# Editing an antibody Fv against Apoptosis inhibitor 5

The site posed a mixed chemical problem: acidic side chains lay among hydrophobic ones on helices and their connecting loops, so a binder had to accommodate charge while covering nonpolar surface. The target was Apoptosis inhibitor 5 from Striga asiatica, possibly a single domain of it, and the binder was an antibody Fv. All structures and outcomes here were computed predictions, and none was measured in a laboratory.

Target sequence: MAGSHASEAYLARLHASAFGKAVGSAQMIPKFFKHFPELSEQALDQHISLCEDEELGVLVQAIRGLPLFCKDTPEHLVKIVDILGQLLIAGDIVERDAVHKALTTLLRQDVKSKF

Starting design: VH: QVQLVQSGAEVKKPGSSVKVSCKASGGSFRAYYYSWVRQAPGQGLEWMGGIYPFYGTTNYAQKFQGRVTITADESTSTAYMELSSLRSEDTAVYYCARSRPLLGRLNFRVWGKGTTVTVSS VL: QSVLTQPPSVSAAPGQKVTISCSGSSSNINSDYISWYQQLPGTAPKLLIYDRGFPPSGIPDRFSGSKSGTSATLGITGLQTGDEADYYCGTKDKSNGNRLVFGGGTKLTVL

Modelled complex:
Amino acid sequence: MAGSHASEAYLARLHASAFGKAVGSAQMIPKFFKHFPELSEQALDQHISLCEDEELGVLVQAIRGLPLFCKDTPEHLVKIVDILGQLLIAGDIVERDAVHKALTTLLRQDVKSKF
Amino acid sequence: QVQLVQSGAEVKKPGSSVKVSCKASGGSFRAYYYSWVRQAPGQGLEWMGGIYPFYGTTNYAQKFQGRVTITADESTSTAYMELSSLRSEDTAVYYCARSRPLLGRLNFRVWGKGTTVTVSS
Amino acid sequence: QSVLTQPPSVSAAPGQKVTISCSGSSSNINSDYISWYQQLPGTAPKLLIYDRGFPPSGIPDRFSGSKSGTSATLGITGLQTGDEADYYCGTKDKSNGNRLVFGGGTKLTVL
């Protein structure tokens, strides 16, 4: 998705994220995050709300997307690592597995960007 | 999926204490902030205090400081609120609610159904 | 004494739009996140909206929220008789040790 009409589509996805299609939004928000910097705070705030969802499927998908918010945006790294650290204390093994995978992804992103 | 299951209604005399329980059923317990909110008949919501079981810390509304004690038992996934020196003004429905405290954000997505406490002679 | 001020009541006809305001200060709304709760008669409160207008799973899209400066607004479109309830805003207050505070509540009547 490119151009100004893509911004409108992304904004619509942000607004639709909690209408019973939150898993789809948890996938799309981080995927296109870097392409819409003017919407970055709104997109991040909405995605954090998906990480607060009681529905396990939404939560797992939202956790998987967290590393993408740090790509080329180092100001978010501390916040995302803090979120992942707080999520590690969840008692569900599926949640903890998703967090461990997200942390691994972050480390691989950091190593790649320095080479 | 998680339900916050609260203890049953209680009738108490002035000067006594009440202890209300709130069990997290069907989900995890320790990762959440558990809050107690009461509502007197015909009145609004009044926050009393809460507990972070992971950190082992509590905070209380100034109005209830000294009369309220909030605890948690991780082995039974249960939070408790005890209110002492009861008065007729303490007649209310007492709710527990929880929030996942990401970056200090508090939004209470799950609420118990409430426990009615009646204080009368 | 609430640091969050809400109108005591609002009303509108079915199908109409209504807004409910919540006025605070820089120690709460401006610098922290605000939530909106619906309480239907005889039931526990339910989270409707978390800051900036995005509802959690299971809330209809006709509920929205916004925040500007020290004020927040809950918007409800396509009013239904089942929306008749009390509505509360809530947030943390930095001037009171980050303790939670609720607004006084707004009774919505659907005429």

Numbering runs sequentially along each chain, without an antibody numbering scheme. Binder residues are marked heavy-chain or light-chain, and all others belong to the target. Each mutant was made from, and compared with, the best design so far, called the working design.

## Mutant 1

Predicted binding strength for light-chain P55R was lower than for the working design, so the edit was dropped. The proline, in CDR-L2, had rested against Ala18 and Phe19, whereas arginine only grazed His15 and Ala16. Across the interface, heavy-chain Arg105 and Asn107 lost their polar bonds to Glu52.

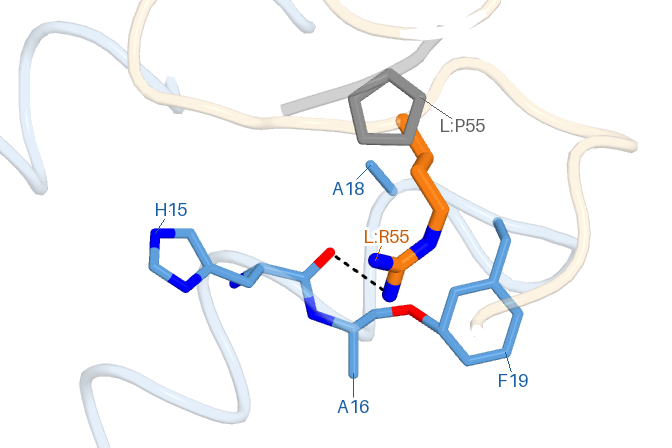
Light-chain P55R is shown with target His15, Ala16, Ala18 and Phe19, with the old side chain gray, the new one orange and target residues blue. Each close-up shows one of several predicted models, with close polar atoms joined by dashes; only those that persist from model to model count as bonds in the text.

## Mutant 2

Combining heavy-chain Y33T and F54V with light-chain P55R appeared to hurt predicted binding, and none was kept. The arginine again found little to hold. Heavy-chain position 33 made no lasting contact either way, while the smaller valine in CDR-H2 met Ala90 instead of Ile89. Heavy-chain Leu103 also lost its backbone hydrogen bond to Gln86.

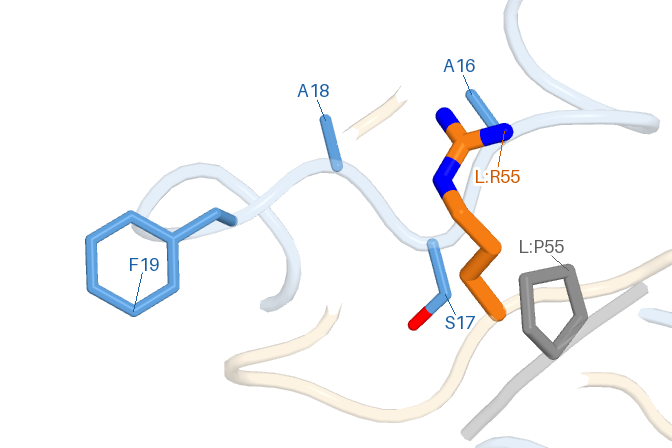
Light-chain P55R is shown with target Ala16, Ser17, Ala18 and Phe19.

## Mutant 3

Following heavy-chain S28R and A31S and light-chain S57R, the modelled complex was about equally stable, and the working design stood. In CDR-H1, the new arginine formed salt bridges with Glu54 and Glu95, and position 31 shifted from Ile89 to Ala90. Light-chain Arg57 replaced a hydrogen bond to Asp53 with salt bridges to Asp53 and Glu55. These added charge pairs brought no clear net gain.

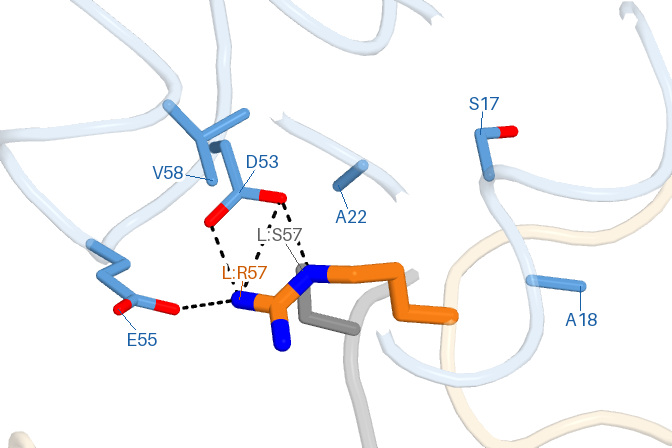
Light-chain S57R is shown with target Ala22, Asp53 and Glu55.

## Mutant 4

According to the prediction, heavy-chain R109I made the binder worse at holding the target, and it was discarded. This CDR-H3 arginine had paired with the Glu52 carboxylate and hydrogen-bonded to the backbone of Ser49 and Glu52. Isoleucine kept only the packing against Glu52, suggesting that the guanidinium group mattered here.

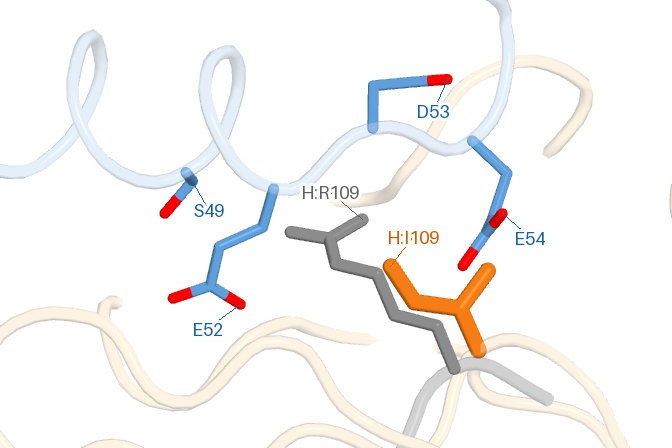
Heavy-chain R109I is shown with target Ser49, Glu52, Asp53 and Glu54.

## Mutant 5

The variant with heavy-chain A31S and R100K and light-chain S57R was a stronger predicted binder and became the working design. Heavy-chain Lys100, in CDR-H3, retained the contacts with Glu95 and Leu87, and added packing against Glu52 and a hydrogen bond to the Cys51 backbone. Its compact ammonium group may have fitted this spot well. Light-chain Arg57 paired with Asp53 and lay against Ala22, while heavy-chain Ser31 stayed on Ile89. Mutant 3 shared the edits at 31 and 57, which hinted at a role for the lysine without isolating it.

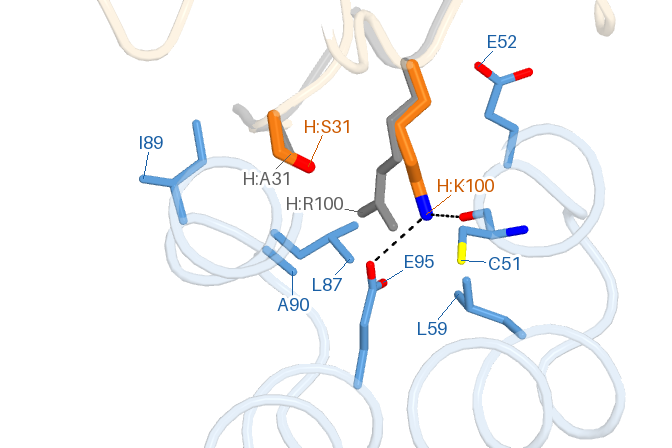
Heavy-chain R100K and A31S are shown with target Cys51, Glu52, Leu87, Ile89 and Glu95.

## Mutant 6

With light-chain Y50N, P55R and G97P engineered in, the target was expected to find the binder a tighter partner, and all three were carried forward. At framework position 50, asparagine hydrogen-bonded to Ser49, which tyrosine had only brushed. Light-chain Arg55 now reached the His15 backbone and kept contact with Ala18, unlike in mutants 1 and 2, so its value probably depended on its neighbors. Position 97, in CDR-L3, made no steady contact before or after.

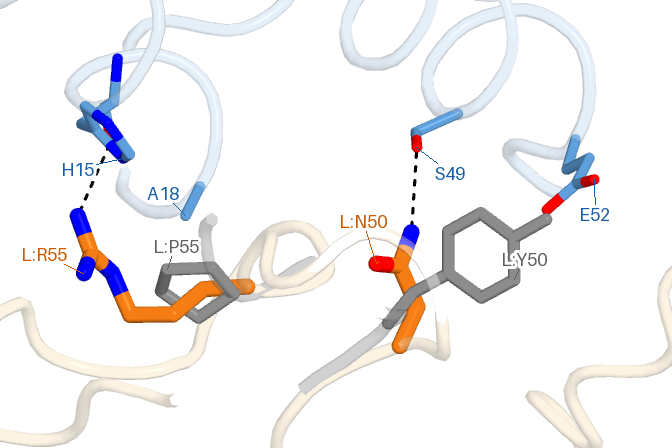
Light-chain P55R and Y50N are shown with target His15, Ala18, Ser49 and Glu52.

## Mutant 7

Computed binding strength fell with heavy-chain S31F and L103N and light-chain F54I, which were set aside. Heavy-chain Phe31 added contact with Gln86, but asparagine at 103 gave up leucine's packing against Lys79 and Ile83 and met Ile48 instead. Light-chain Ile54 reached Ser49 but left His15. Poorer nonpolar coverage at either position could have been responsible.

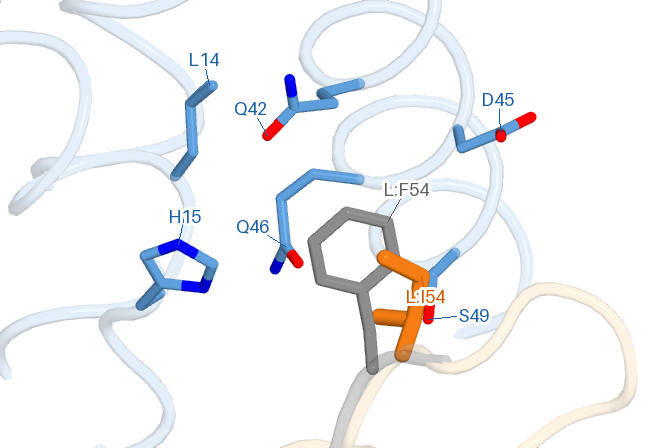
Light-chain F54I is shown with target His15, Asp45, Gln46 and Ser49.

## Mutant 8

Heavy-chain F54Y with light-chain F54H and R57K seemed to harm predicted binding and was not adopted. The tyrosine stayed on Ile89. Light-chain His54 hydrogen-bonded to Gln46 but no longer covered His15 or Asp45. Light-chain Lys57 paired with Glu55 but lost Asp53 and Ala22, suggesting that positive charge alone did not reproduce arginine's fit.

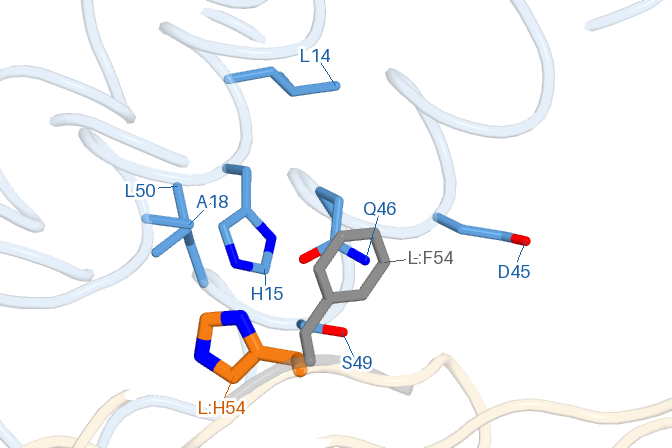
Light-chain F54H is shown with target His15, Ala18, Asp45, Gln46 and Ser49.

## Mutant 9

After heavy-chain Y52F and K100Y and light-chain R55F, the predicted complex was far less stable, and the edits were rejected. Heavy-chain Tyr100 still touched Leu87 but lost both the Glu95 salt bridge and the bond to the Cys51 backbone. Light-chain Phe55 exchanged the His15 hydrogen bond for packing against Phe19, and heavy-chain position 52 lost a marginal contact with Ile89. Aromatic packing apparently did not compensate for the polar bonds.

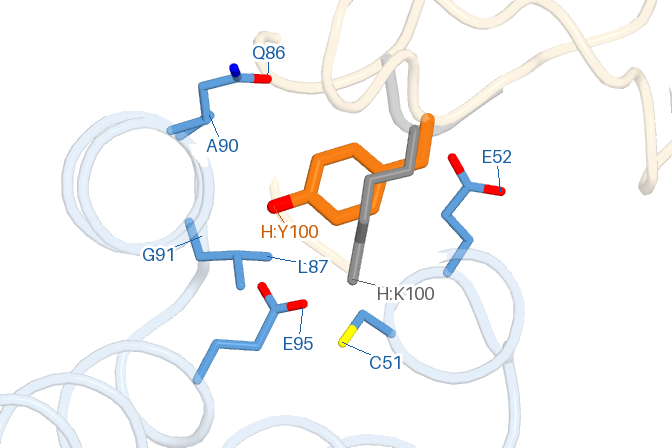
Heavy-chain K100Y is shown with target Cys51, Glu52, Leu87 and Glu95.

## Mutant 10

In the prediction, heavy-chain R30K, L102Y and L103Q left the binder much worse at holding the target, so the working design remained. Position 30 only skimmed Ile89 with either residue. In CDR-H3, leucine at 102 had nestled among Ile48, Cys51, Glu52 and Leu87, whereas tyrosine left Ile48 and Glu52 for Ile83 and Gln86. Glutamine at 103 bonded to Asp82 but lost the backbone bond to Gln86. Bulkier or more polar groups probably suited this largely hydrophobic patch poorly.

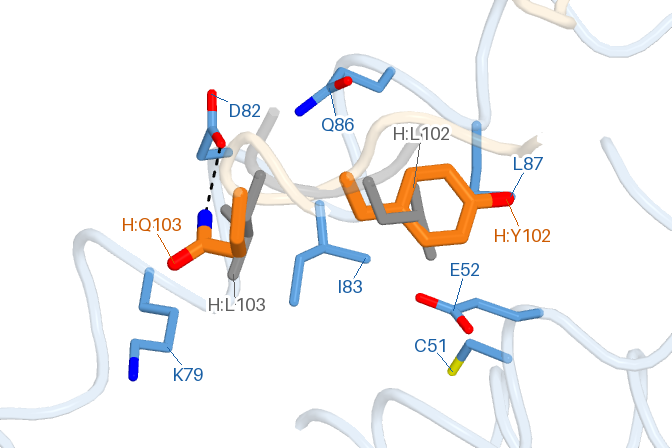
Heavy-chain L102Y and L103Q are shown with target Cys51, Asp82, Ile83, Gln86 and Leu87.

## Mutant 11

The variant carrying heavy-chain S28K and R98H and light-chain P56Y differed little from the working design in predicted binding and did not replace it. Histidine at 98 lost arginine's salt bridge to Glu54, but light-chain Tyr56 hydrogen-bonded to that same glutamate. Heavy-chain position 28 moved from Gly91 to Asp92 and Glu95. Gains and losses may have cancelled.

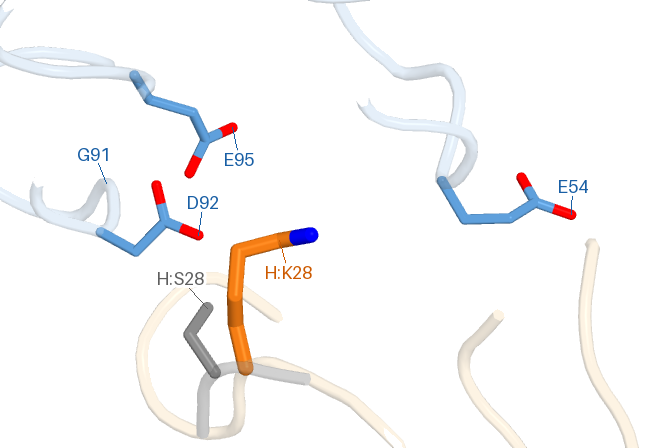
Heavy-chain S28K is shown with target Glu54, Gly91, Asp92 and Glu95.

## Mutant 12

Introducing heavy-chain V110H and light-chain F54N and R55W gave the target a looser predicted partner, and none was retained. Heavy-chain His110 added a hydrogen bond to Glu54. Light-chain Asn54 bonded to the Asp45 backbone but left His15, while light-chain Trp55 lay against His15 without arginine's hydrogen bond. The altered hold on His15 may have outweighed the new bonds.

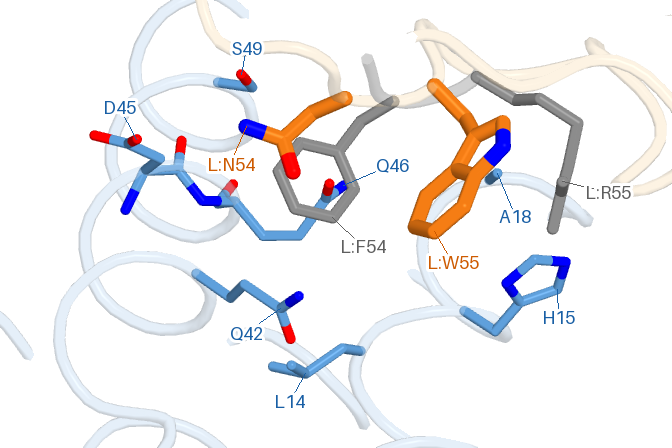
Light-chain F54N and R55W are shown with target His15, Ala18, Asp45 and Gln46.

## Mutant 13

Modelled binding strength was lower with heavy-chain K100R and light-chain F54W and R57S, so they were dropped. The reversions at 100 and 57 removed the Cys51 backbone bond and the Asp53 salt bridge, respectively. Light-chain Trp54 covered Leu14, His15 and Gln46 but not Asp45. The result was consistent with the gain in mutant 5, though the tryptophan could also have contributed.

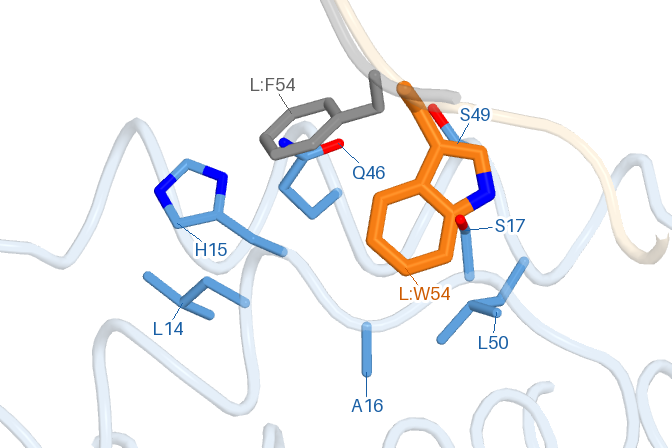
Light-chain F54W is shown with target Leu14, His15 and Gln46.

## Mutant 14

Heavy-chain S31T, Y55G and L103Y together appeared to impair computed binding and were not carried forward. Threonine added Ala90 to the Ile89 contact, and position 55 had no stable contact in either form. Tyrosine at 103 kept Lys79 and the backbone bond to Gln86 but lost Ile83, perhaps because the ring fitted this helix less well than leucine.

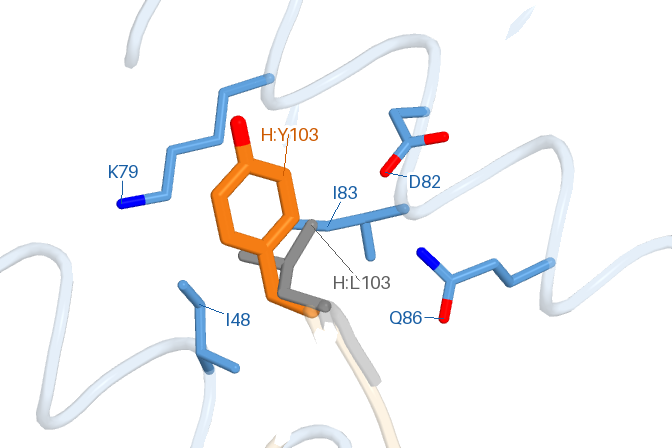
Heavy-chain L103Y is shown with target Lys79, Ile83 and Gln86.

## Mutant 15

Following heavy-chain F54L and light-chain N50L and R57L, the modelled complex was much less stable, and the working design was unchanged. Heavy-chain Leu54 still met Ile89. In the light chain, the leucines could not maintain the Ser49 hydrogen bond or the Asp53 salt bridge, and made only glancing contacts. Heavy-chain Leu103 also lost its bond to Gln86. Removing polar partners without gaining packing probably explained much of the decline.

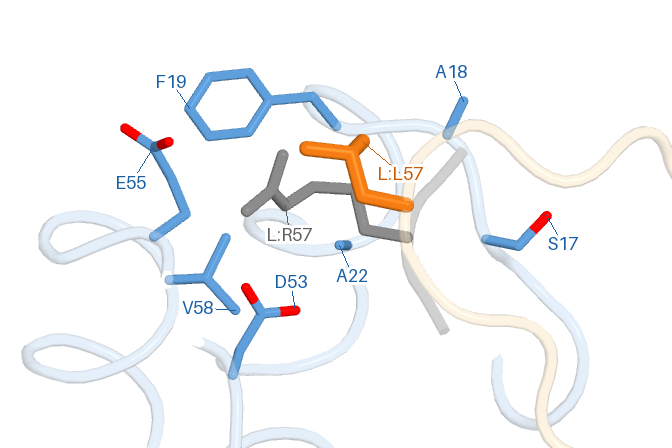
Light-chain R57L is shown with target Ala18, Phe19, Ala22, Asp53 and Glu55.

## Mutant 16

According to the prediction, light-chain P56A made the binder better at holding the target, and it was kept. Proline had grazed Ala18 and alanine merely grazed Ser17, so direct contacts did not explain the gain. Removing the ring may have let the backbone settle differently. Elsewhere, heavy-chain Arg30 reached Gly91, and heavy-chain Arg109 traded a bond to the Glu52 backbone for a salt bridge with its side chain.

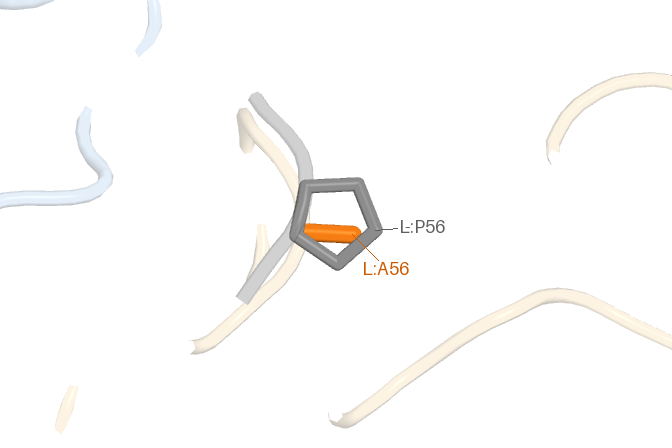
Light-chain P56A is shown with no target residue close enough to be drawn.

## The final design and the target's preferences

Mutant 16 was the best design overall, with a confidently modelled interface and far better predicted binding than the start. It carried heavy-chain A31S and R100K and light-chain Y50N, P55R, P56A, S57R and G97P.

Final design: VH: QVQLVQSGAEVKKPGSSVKVSCKASGGSFRSYYYSWVRQAPGQGLEWMGGIYPFYGTTNYAQKFQGRVTITADESTSTAYMELSSLRSEDTAVYYCARSKPLLGRLNFRVWGKGTTVTVSS VL: QSVLTQPPSVSAAPGQKVTISCSGSSSNINSDYISWYQQLPGTAPKLLINDRGFRARGIPDRFSGSKSGTSATLGITGLQTGDEADYYCGTKDKSNPNRLVFGGGTKLTVL

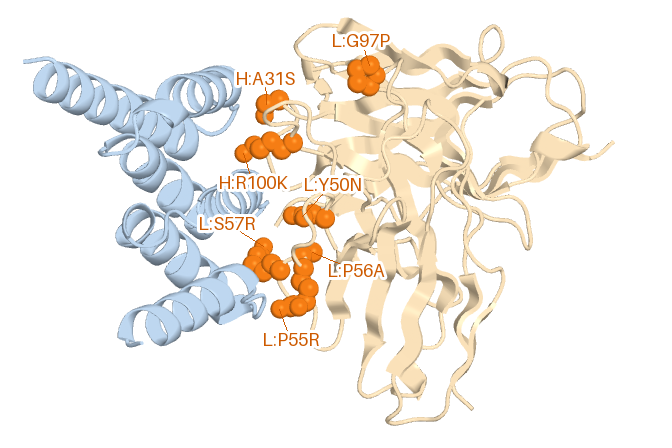
The whole final complex is shown with the target pale blue, the binder pale orange and side chains that differ from the start as orange spheres.

The predictions favored a hydrophobic CDR-H3 tip flanked by positive charge. Heavy-chain Leu102 and Leu103 covered Ile48, Cys51, Ile83 and Leu87, while heavy-chain Lys100 paired with Glu95 and Arg109 with Glu52. Heavy-chain Arg98 and Arg105 met Glu54 and Asp45, although the former could be replaced in one combination without a clear predicted cost.

In the light chain, the models favored a small polar residue at 50 for Ser49, phenylalanine at 54 against His15 and Gln46, alanine over proline at 56, and arginine at 57 for Asp53. Arginine at 55 was favored only in a setting where it bonded to the His15 backbone. Most of these preferences were inferred from combined edits.

The predictions argued against replacing the CDR-H3 leucines with polar or aromatic residues, exchanging light-chain Phe54, or putting uncharged side chains at heavy-chain 100 and 109 or light-chain 57. They favored basic groups that reached a carboxylate or backbone oxygen while leaving the nonpolar packing intact.